The target is a GreA/GreB transcription elongation factor C-terminal domain-containing protein from Flavobacterium.

Target sequence: MNPIPTLTLNDYTILRDLIKNNTDARIAKEVNQLSSELNRAIIDKTDKPIAETIVQINSNVEVEDIKTGQKLKIKIVLPRESNVKEGKISVFAPLSVALIGFSKNDEVVWEMPAGVKNIKIVEVTN

Starting nanobody binder, numbered sequentially along the chain: QVKLEESGGGSVQAGGSLRLSCAASGHISRFSYMGWFRQVPGKEREGVARINTGDGSTWYADSVRDRFTISQDNAKNTVYLQMNSLKLEDTAIYYCTLETIDPATFSPAYIVWGQGTQVTVSS

In silico complex, binder last:
Amino acid sequence: MNPIPTLTLNDYTILRDLIKNNTDARIAKEVNQLSSELNRAIIDKTDKPIAETIVQINSNVEVEDIKTGQKLKIKIVLPRESNVKEGKISVFAPLSVALIGFSKNDEVVWEMPAGVKNIKIVEVTN
Amino acid sequence: QVKLEESGGGSVQAGGSLRLSCAASGHISRFSYMGWFRQVPGKEREGVARINTGDGSTWYADSVRDRFTISQDNAKNTVYLQMNSLKLEDTAIYYCTLETIDPATFSPAYIVWGQGTQVTVSS
């Protein structure tokens, strides 16, 4: 079972605004998945250290596919800042939606377009 | 198009060593990973070792960790798999691979497979 996501109030507000203003039907599934995660999320209004370990907007994240051992380094960015060649992926990308609000060492089971993936968050740098 | 040229397979007694090589040529700039999979007849292909050709980071299956080493020569677009302390269960067809990963979905976007080279370990 996946952990409960934790977001800063700032990130939560930004993500809700992006969801509200989205007009791109091609990403409707990802928008709905993100909205569902935000509905169950804990909003951390404190300045405690967990903000440094939580995947946030602008986090650099290293992930591992637990089944295959493939690793990937990405930066989660706002949609307009997306640049796949530089490893910058939109908050609406399926991988970003699977990671936002979780922490280093978490394992996440997520339905990707091509099927279910088991993902370990290896490193988070903010 | 992309070509993978594998070499170094063969037969060896248990406890022995082999070194596999794989040279890549053609339109390879979009691929970030080279590696090796293996297949025992009647079973699924399984990953053995992988190297990120850009930053040199490596990954190994648990069954081969500490015995196998993957390395690269970027000038020749070649990877090597040094296989030490070989066991009977290492007998398989070994396939060189080139891979891209779609960062948006964390899924293989495209995999090029070599023709495969037989490794046979005997007692």

All structures and outcomes described here are computed predictions, not measurements, and real binding may differ.

## Candidate 1: positions 101 and 111

The first substitutions are Ile101 to Leu and Ile111 to Thr, both in the binder's CDR3 loop. Ile101 rests against Leu72 in a target strand, while Ile111 has no lasting contact with the target.

Judged against the starting sequence, this candidate's predicted hold on the target is firmer, and it becomes the parent sequence, on which further substitutions are made. Leu101 lies against target Gln70, and Thr111 stays out of contact. Leucine branches farther from the backbone and may fit the strand better, but neither substitution is tested alone.

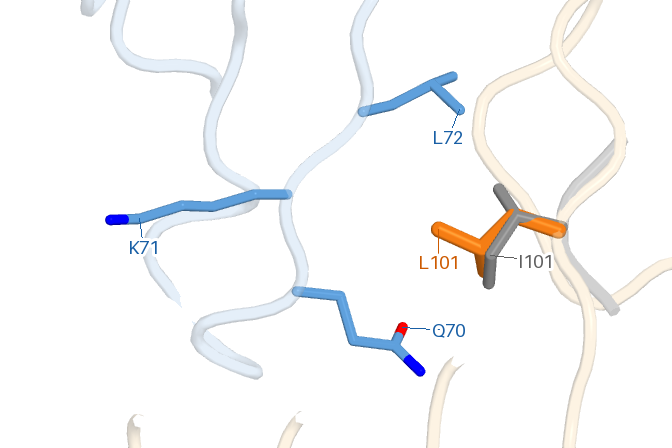
Ile101 to Leu, with the old side chain in gray, the new one in orange, and target Gln70, Lys71 and Leu72 in blue. Each close-up shows one of several predicted models, with close polar atoms joined by dashes; the description keeps to bonds found in a majority of the models.

## Candidate 2: positions 102 and 103

Next come Asp102 to Gly and Pro103 to Thr in CDR3. Asp102 only grazes target Leu72, whereas Pro103 sits on a hydrophobic patch of target Leu72, Val84 and Ile89.

Versus the parent sequence, this candidate is predicted to be much the weaker binder, and it is dropped. No reliable bound structure emerges. Losing a rigid proline and gaining a flexible glycine may loosen the loop, and threonine's hydroxyl may suit the patch poorly.

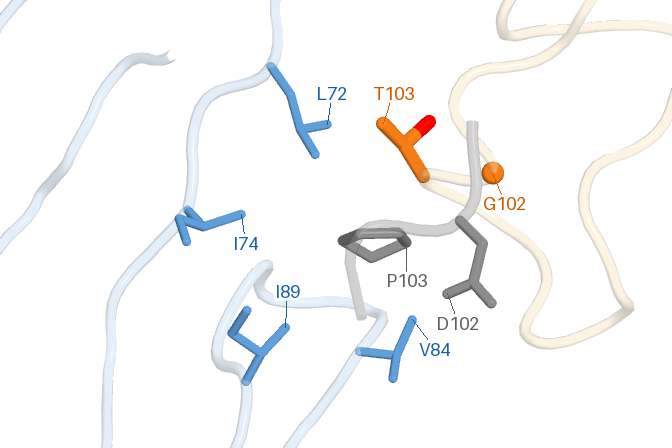
Pro103 to Thr and Asp102 to Gly, overlaid on the parent's pose near target Leu72, Ile74, Val84 and Ile89.

## Candidate 3: position 110

Tyr110 to Glu replaces an aromatic CDR3 residue that has no steady partner on the target.

Relative to the parent sequence, the substitution is expected to make a better binder, and it is carried forward. Glu110 finds no steady partner either, so the contacts do not explain the gain.

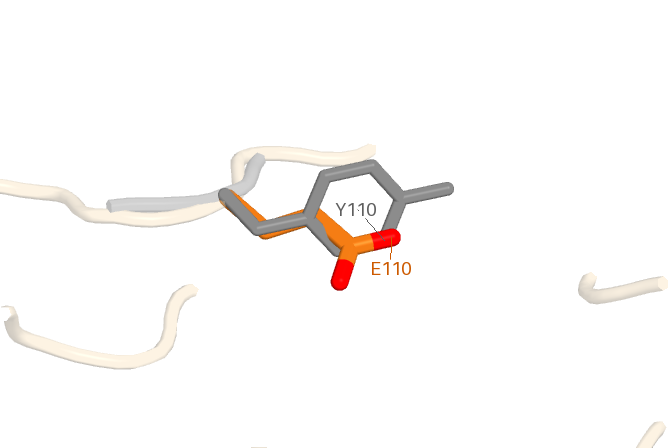
Tyr110 to Glu, with no target residue near enough to be drawn.

## Candidate 4: position 102

Asp102 to Glu keeps the charge and adds a methylene group to the CDR3 side chain that skims target Leu72.

This conservative substitution weakens predicted binding, so Asp102 stays. Glu102 just reaches target Val84, and the binder's neighboring Pro103 loses its contact with target Ile89. The shorter aspartate may help shape the loop so that the proline seats fully.

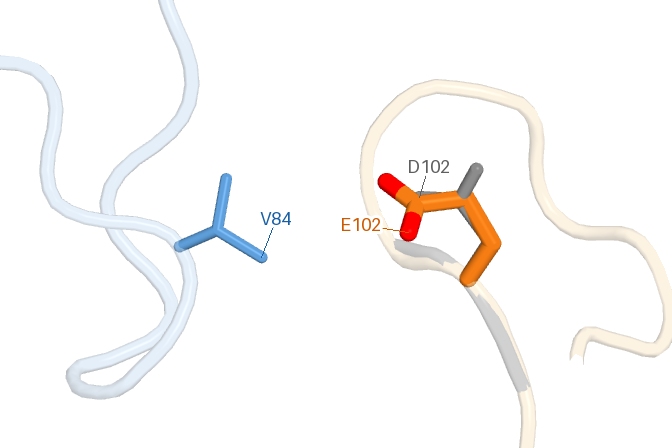
Asp102 to Glu beside target Val84.

## Candidate 5: positions 99 and 106

Glu99 to Gly is paired with Phe106 to Glu in CDR3. Glu99 hydrogen-bonds to target Gln70. Phe106 nestles among the target's hydrophobic Val63, Leu72, Leu95 and Ile119, along with Glu64, Asp65, Gln70, Lys71 and Lys117, and its backbone hydrogen-bonds to that last lysine.

By prediction, the mutant should bind far less avidly than the parent sequence, and it is discarded. It cannot be placed on the target with confidence. Putting a carboxylate in a largely oily pocket is probably costly, although the lost Glu99 hydrogen bond may contribute.

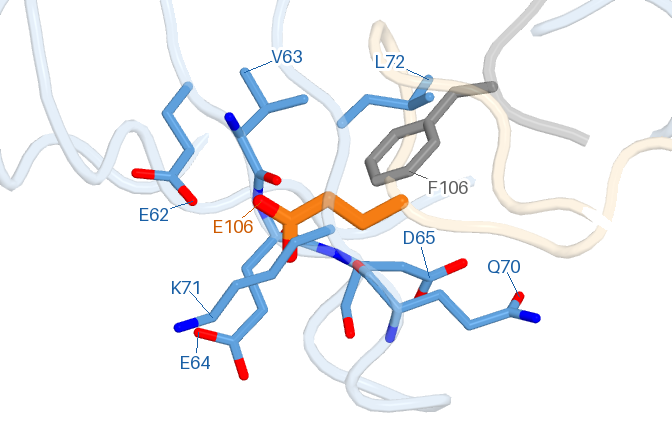
Phe106 to Glu, overlaid on the parent's pose among target residues including Val63, Asp65, Gln70 and Leu72.

## Candidate 6: positions 50 and 104

This candidate carries Arg50 to Val in CDR2 and Ala104 to Glu in CDR3. Arg50 hydrogen-bonds to the backbone of Thr68 in a target loop and leans on target Gln70. Ala104 forms a backbone-to-backbone hydrogen bond with Leu95 in a target helix.

Judged against the parent sequence, the modelled hold is far looser, and neither substitution is kept. The bound arrangement is uncertain. Valine cannot supply arginine's side-chain hydrogen bond, and glutamate may be poorly accommodated at 104, but the two effects cannot be separated.

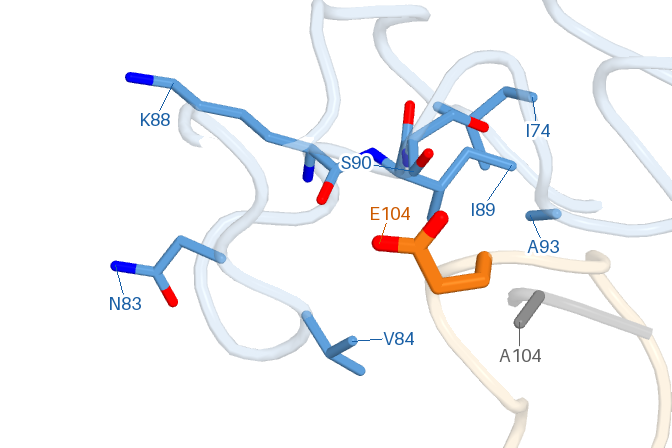
Ala104 to Glu, overlaid on the parent's pose near target residues including Val84, Ile89 and Ala93.

## Candidate 7: positions 33 and 99

Tyr33 to Val in CDR1 accompanies Glu99 to Met in CDR3. Tyr33 lies against target Gln70 and hydrogen-bonds to the backbone of target Lys71, while Glu99 hydrogen-bonds to the same Gln70.

Versus the parent sequence, this is expected to be the weaker binder, and it is set aside. Val33 has no stable contact, and Met99 only brushes target Gln70. Giving up both hydrogen bonds with little in return is a plausible cause.

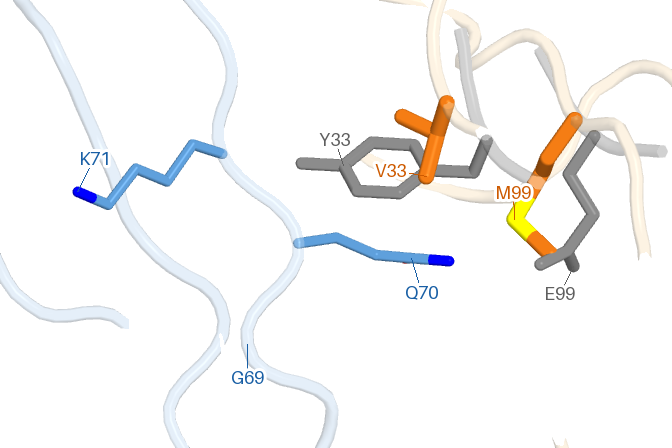
Tyr33 to Val and Glu99 to Met near target Gly69, Gln70 and Lys71.

## Candidate 8: positions 33 and 102

Here the binder receives Tyr33 to Asp and Asp102 to Gly. Tyr33 engages target Gln70 and the Lys71 backbone, and Asp102 lightly touches target Leu72.

The pair makes a much poorer predicted binder than the parent sequence, which stands. There is no trustworthy complex to inspect. Both candidates containing Gly102 fare badly, which fits a need for restraint in this loop, though each carries a second substitution.

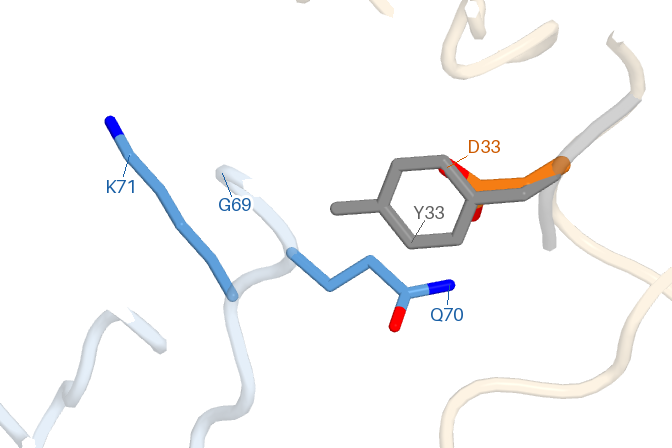
Tyr33 to Asp, overlaid on the parent's pose near target Gly69, Gln70 and Lys71.

## Candidate 9: positions 103 and 106

Pro103 to Arg and Phe106 to Pro both alter CDR3. Pro103 covers target Leu72, Val84 and Ile89, and Phe106 fills the pocket around target Val63, Leu95 and Ile119.

This double substitution greatly weakens computed binding and is not retained. No dependable binding mode is found. Arginine would bring charge to a nonpolar patch, while proline lacks both the aromatic ring and a backbone NH, so either could be responsible.

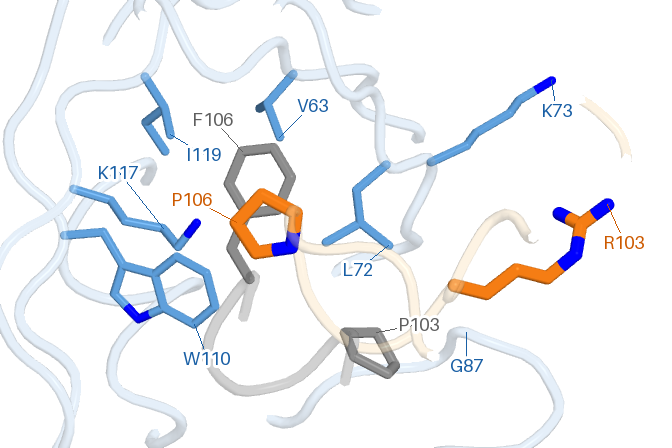
Phe106 to Pro and Pro103 to Arg, with target residues including Val63, Leu72, Lys117 and Ile119.

## Candidate 10: positions 33 and 104

Tyr33 to Ser in CDR1 is combined with Ala104 to Lys in CDR3. Tyr33 contacts target Gln70 and the Lys71 backbone, while Ala104 offers only its backbone hydrogen bond to target Leu95.

The mutant is expected to bind more avidly than the parent sequence, and it takes over that role. Lys104 keeps the backbone bond and adds packing against target Val84 and Ala93. Ser33 makes no lasting contact, and binder Phe106 no longer touches target Lys71. Lysine's long hydrocarbon stem may more than repay these losses, although its effect is not isolated.

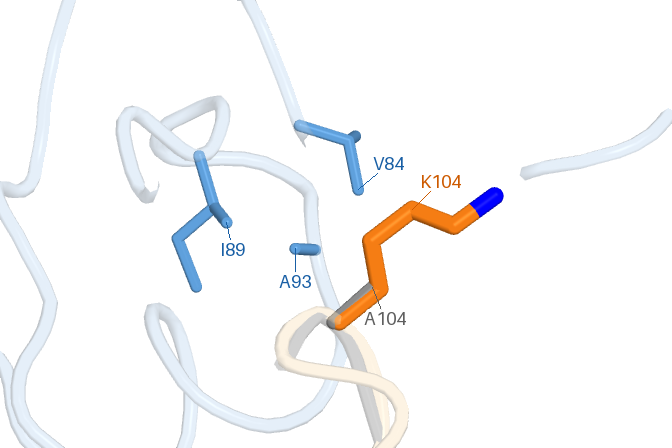
Ala104 to Lys beside target Val84, Ile89 and Ala93.

## Candidate 11: positions 54 and 99

The substitutions are Gly54 to Ser in CDR2 and Glu99 to Asp in CDR3. Gly54 has no regular target contact, and Glu99 hydrogen-bonds to target Gln70.

Judged against the parent sequence, the predicted hold is firmer, and both substitutions are carried forward. Ser54 remains off the interface, and Asp99 only grazes target Gln70, but the binder's framework residue Phe37 now meets target Thr68. The shorter acid may let that target loop settle nearer the framework, though an indirect effect of Ser54 is also possible.

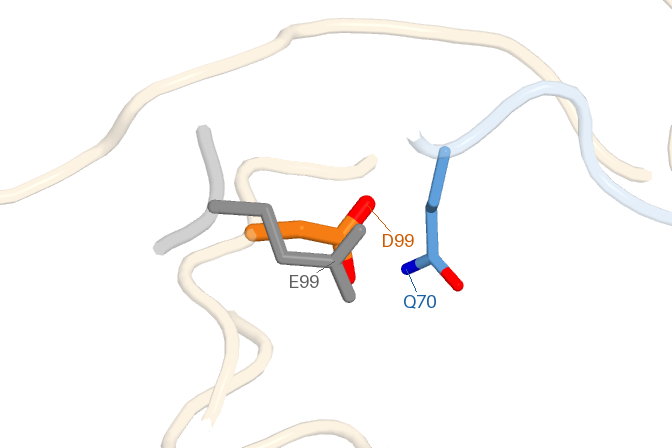
Glu99 to Asp beside target Gln70.

## Candidate 12: positions 59 and 106

Trp59 to Lys in CDR2 comes with Phe106 to Tyr in CDR3. Trp59 lies across target Lys67, Thr68 and Gly69, and Phe106 occupies the pocket lined by target Val63, Leu72, Leu95 and Ile119.

Versus the parent sequence, this candidate is computed to be a far weaker binder, and it is dropped. Its position on the target is unresolved. Lysine lacks tryptophan's broad face and may repel target Lys67, while tyrosine's hydroxyl may crowd the pocket.

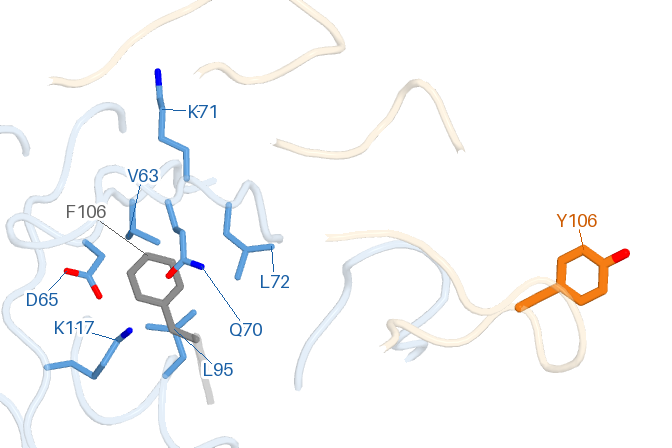
Phe106 to Tyr, overlaid on the parent's pose among target residues including Val63, Leu72, Leu95 and Lys117.

## Candidate 13: positions 50 and 106

Arg50 to Thr now accompanies Phe106 to Tyr in the binder. Arg50 hydrogen-bonds to the target's Thr68 backbone and touches its Gly69 and Gln70, while Phe106 sits in the hydrophobic pocket.

Relative to the parent sequence, these substitutions are predicted to make a much poorer binder, and neither is adopted. No convincing complex results. Tyr106 is shared with the previous candidate, hinting that even an added hydroxyl is unwelcome. However, Arg50 is also lost in candidate 6, so its removal is an equally reasonable explanation.

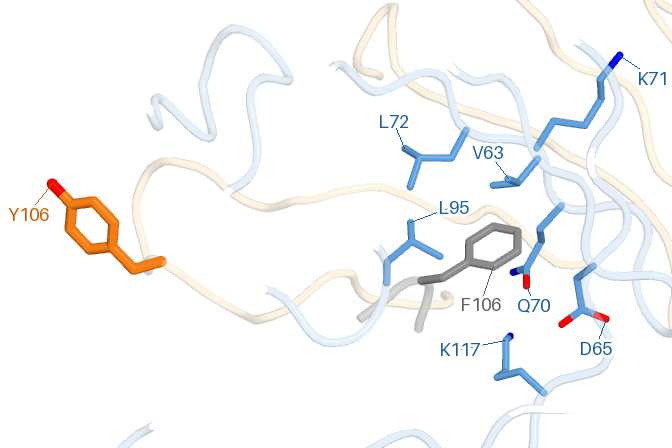
Phe106 to Tyr in this candidate, overlaid on the parent's pose near target residues including Val63, Asp65, Gln70 and Leu72.

## Candidate 14: positions 59 and 106

Trp59 to Asn and Phe106 to Asn exchange two binder aromatics for small amides. Trp59 covers target Lys67 through Gly69, and Phe106 reaches in among target Val63, Leu72 and Leu95.

This polar pair sharply weakens modelled binding, leaving the parent sequence in place. The prediction settles on no reliable pose. Asparagine is probably too small and polar to replace the rings' packing, though the share of each site is unknown.

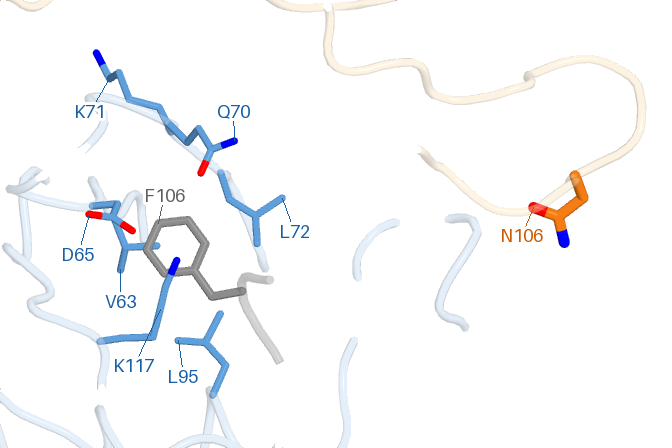
Phe106 to Asn, overlaid on the parent's pose among target residues including Val63, Leu72, Leu95 and Lys117.

## Candidate 15: positions 104 and 108

Lys104 to Ala, a return to the starting residue, is joined by Pro108 to Leu in CDR3. Lys104 touches target Val84 and Ala93 and bonds to the Leu95 backbone. Pro108 has no persistent target contact.

In the prediction, the mutant binds less avidly than the parent sequence, and it is not kept. Ala104 retains only the backbone bond, Leu108 brushes target Gln70, and binder Phe106 loses its packing against target Lys117. This agrees with a useful role for the lysine side chain, but removing the proline may also disturb the loop.

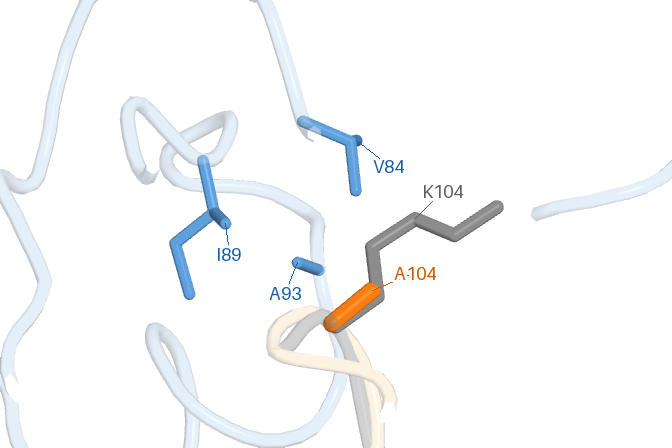
Lys104 to Ala beside target Val84, Ile89 and Ala93.

## Candidate 16: positions 33 and 53

Ser33 to Tyr restores the starting CDR1 residue, alongside Thr53 to Ile in CDR2. Neither Ser33 nor Thr53 steadily touches the target.

Judged against the parent sequence, the expected hold is far looser, and the candidate is discarded. No bound structure can be assigned confidently, and the contacts do not explain the loss. Since earlier parents accommodate Tyr33, the cause may be Ile53 or a mismatch between tyrosine and the substitutions acquired since.

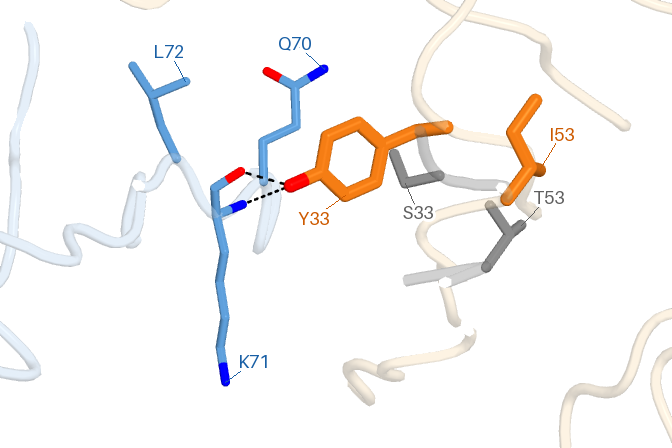
Ser33 to Tyr and Thr53 to Ile, with target Gln70, Lys71 and Leu72.

## What the predictions favor

The best design is candidate 11, with this sequence: QVKLEESGGGSVQAGGSLRLSCAASGHISRFSSMGWFRQVPGKEREGVARINTSDGSTWYADSVRDRFTISQDNAKNTVYLQMNSLKLEDTAIYYCTLDTLDPKTFSPAETVWGQGTQVTVSS

It carries Tyr33 to Ser, Gly54 to Ser, Glu99 to Asp, Ile101 to Leu, Ala104 to Lys, Tyr110 to Glu and Ile111 to Thr. It is predicted to bind far better than the starting nanobody, and its interface is modelled with confidence.

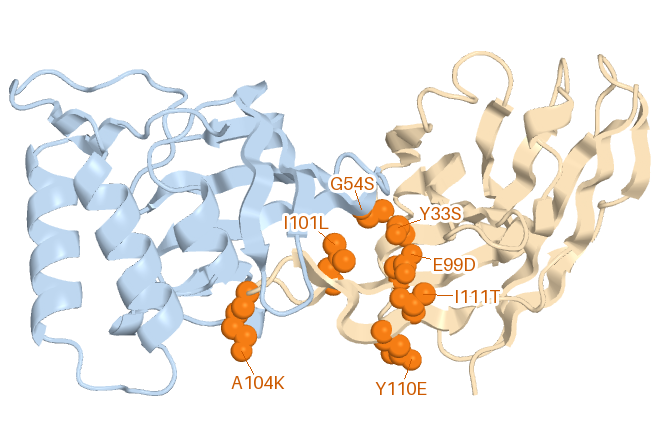
The final complex, with the target in pale blue, the binder in pale orange, and side chains that differ from the start as orange spheres.

The predictions favor a CDR3 that presents nonpolar surface on a well-held backbone. Binder Phe106 fills the pocket of target Val63, Leu72, Leu95 and Ile119, while Pro103 covers target Leu72, Val84 and Ile89. Around them, Leu101 meets target Gln70 and Leu72, and Thr105 meets target Pro113. At binder position 104, a long lysine appears preferable, reaching target Val84 and Ala93 while preserving the backbone bond to Leu95.

Along target Lys67 to Lys71, the favored binder offers a long hydrogen-bond donor, Arg50, and a broad aromatic, Trp59, supported by its Phe37 and Asn52. The starting hydrogen bonds from binder positions 33 and 99 are dispensable in some combinations, with serine and aspartate serving there. The predictions also prefer aspartate to glutamate at binder position 102, and glutamate to tyrosine at 110, despite little or no direct contact.

They disfavor glycine at binder position 102 and replacement of the binder's Arg50, Trp59, Pro103 or Phe106. Every candidate with such a change suffers a large predicted loss, although each carries two substitutions, so the cost of any one remains an inference.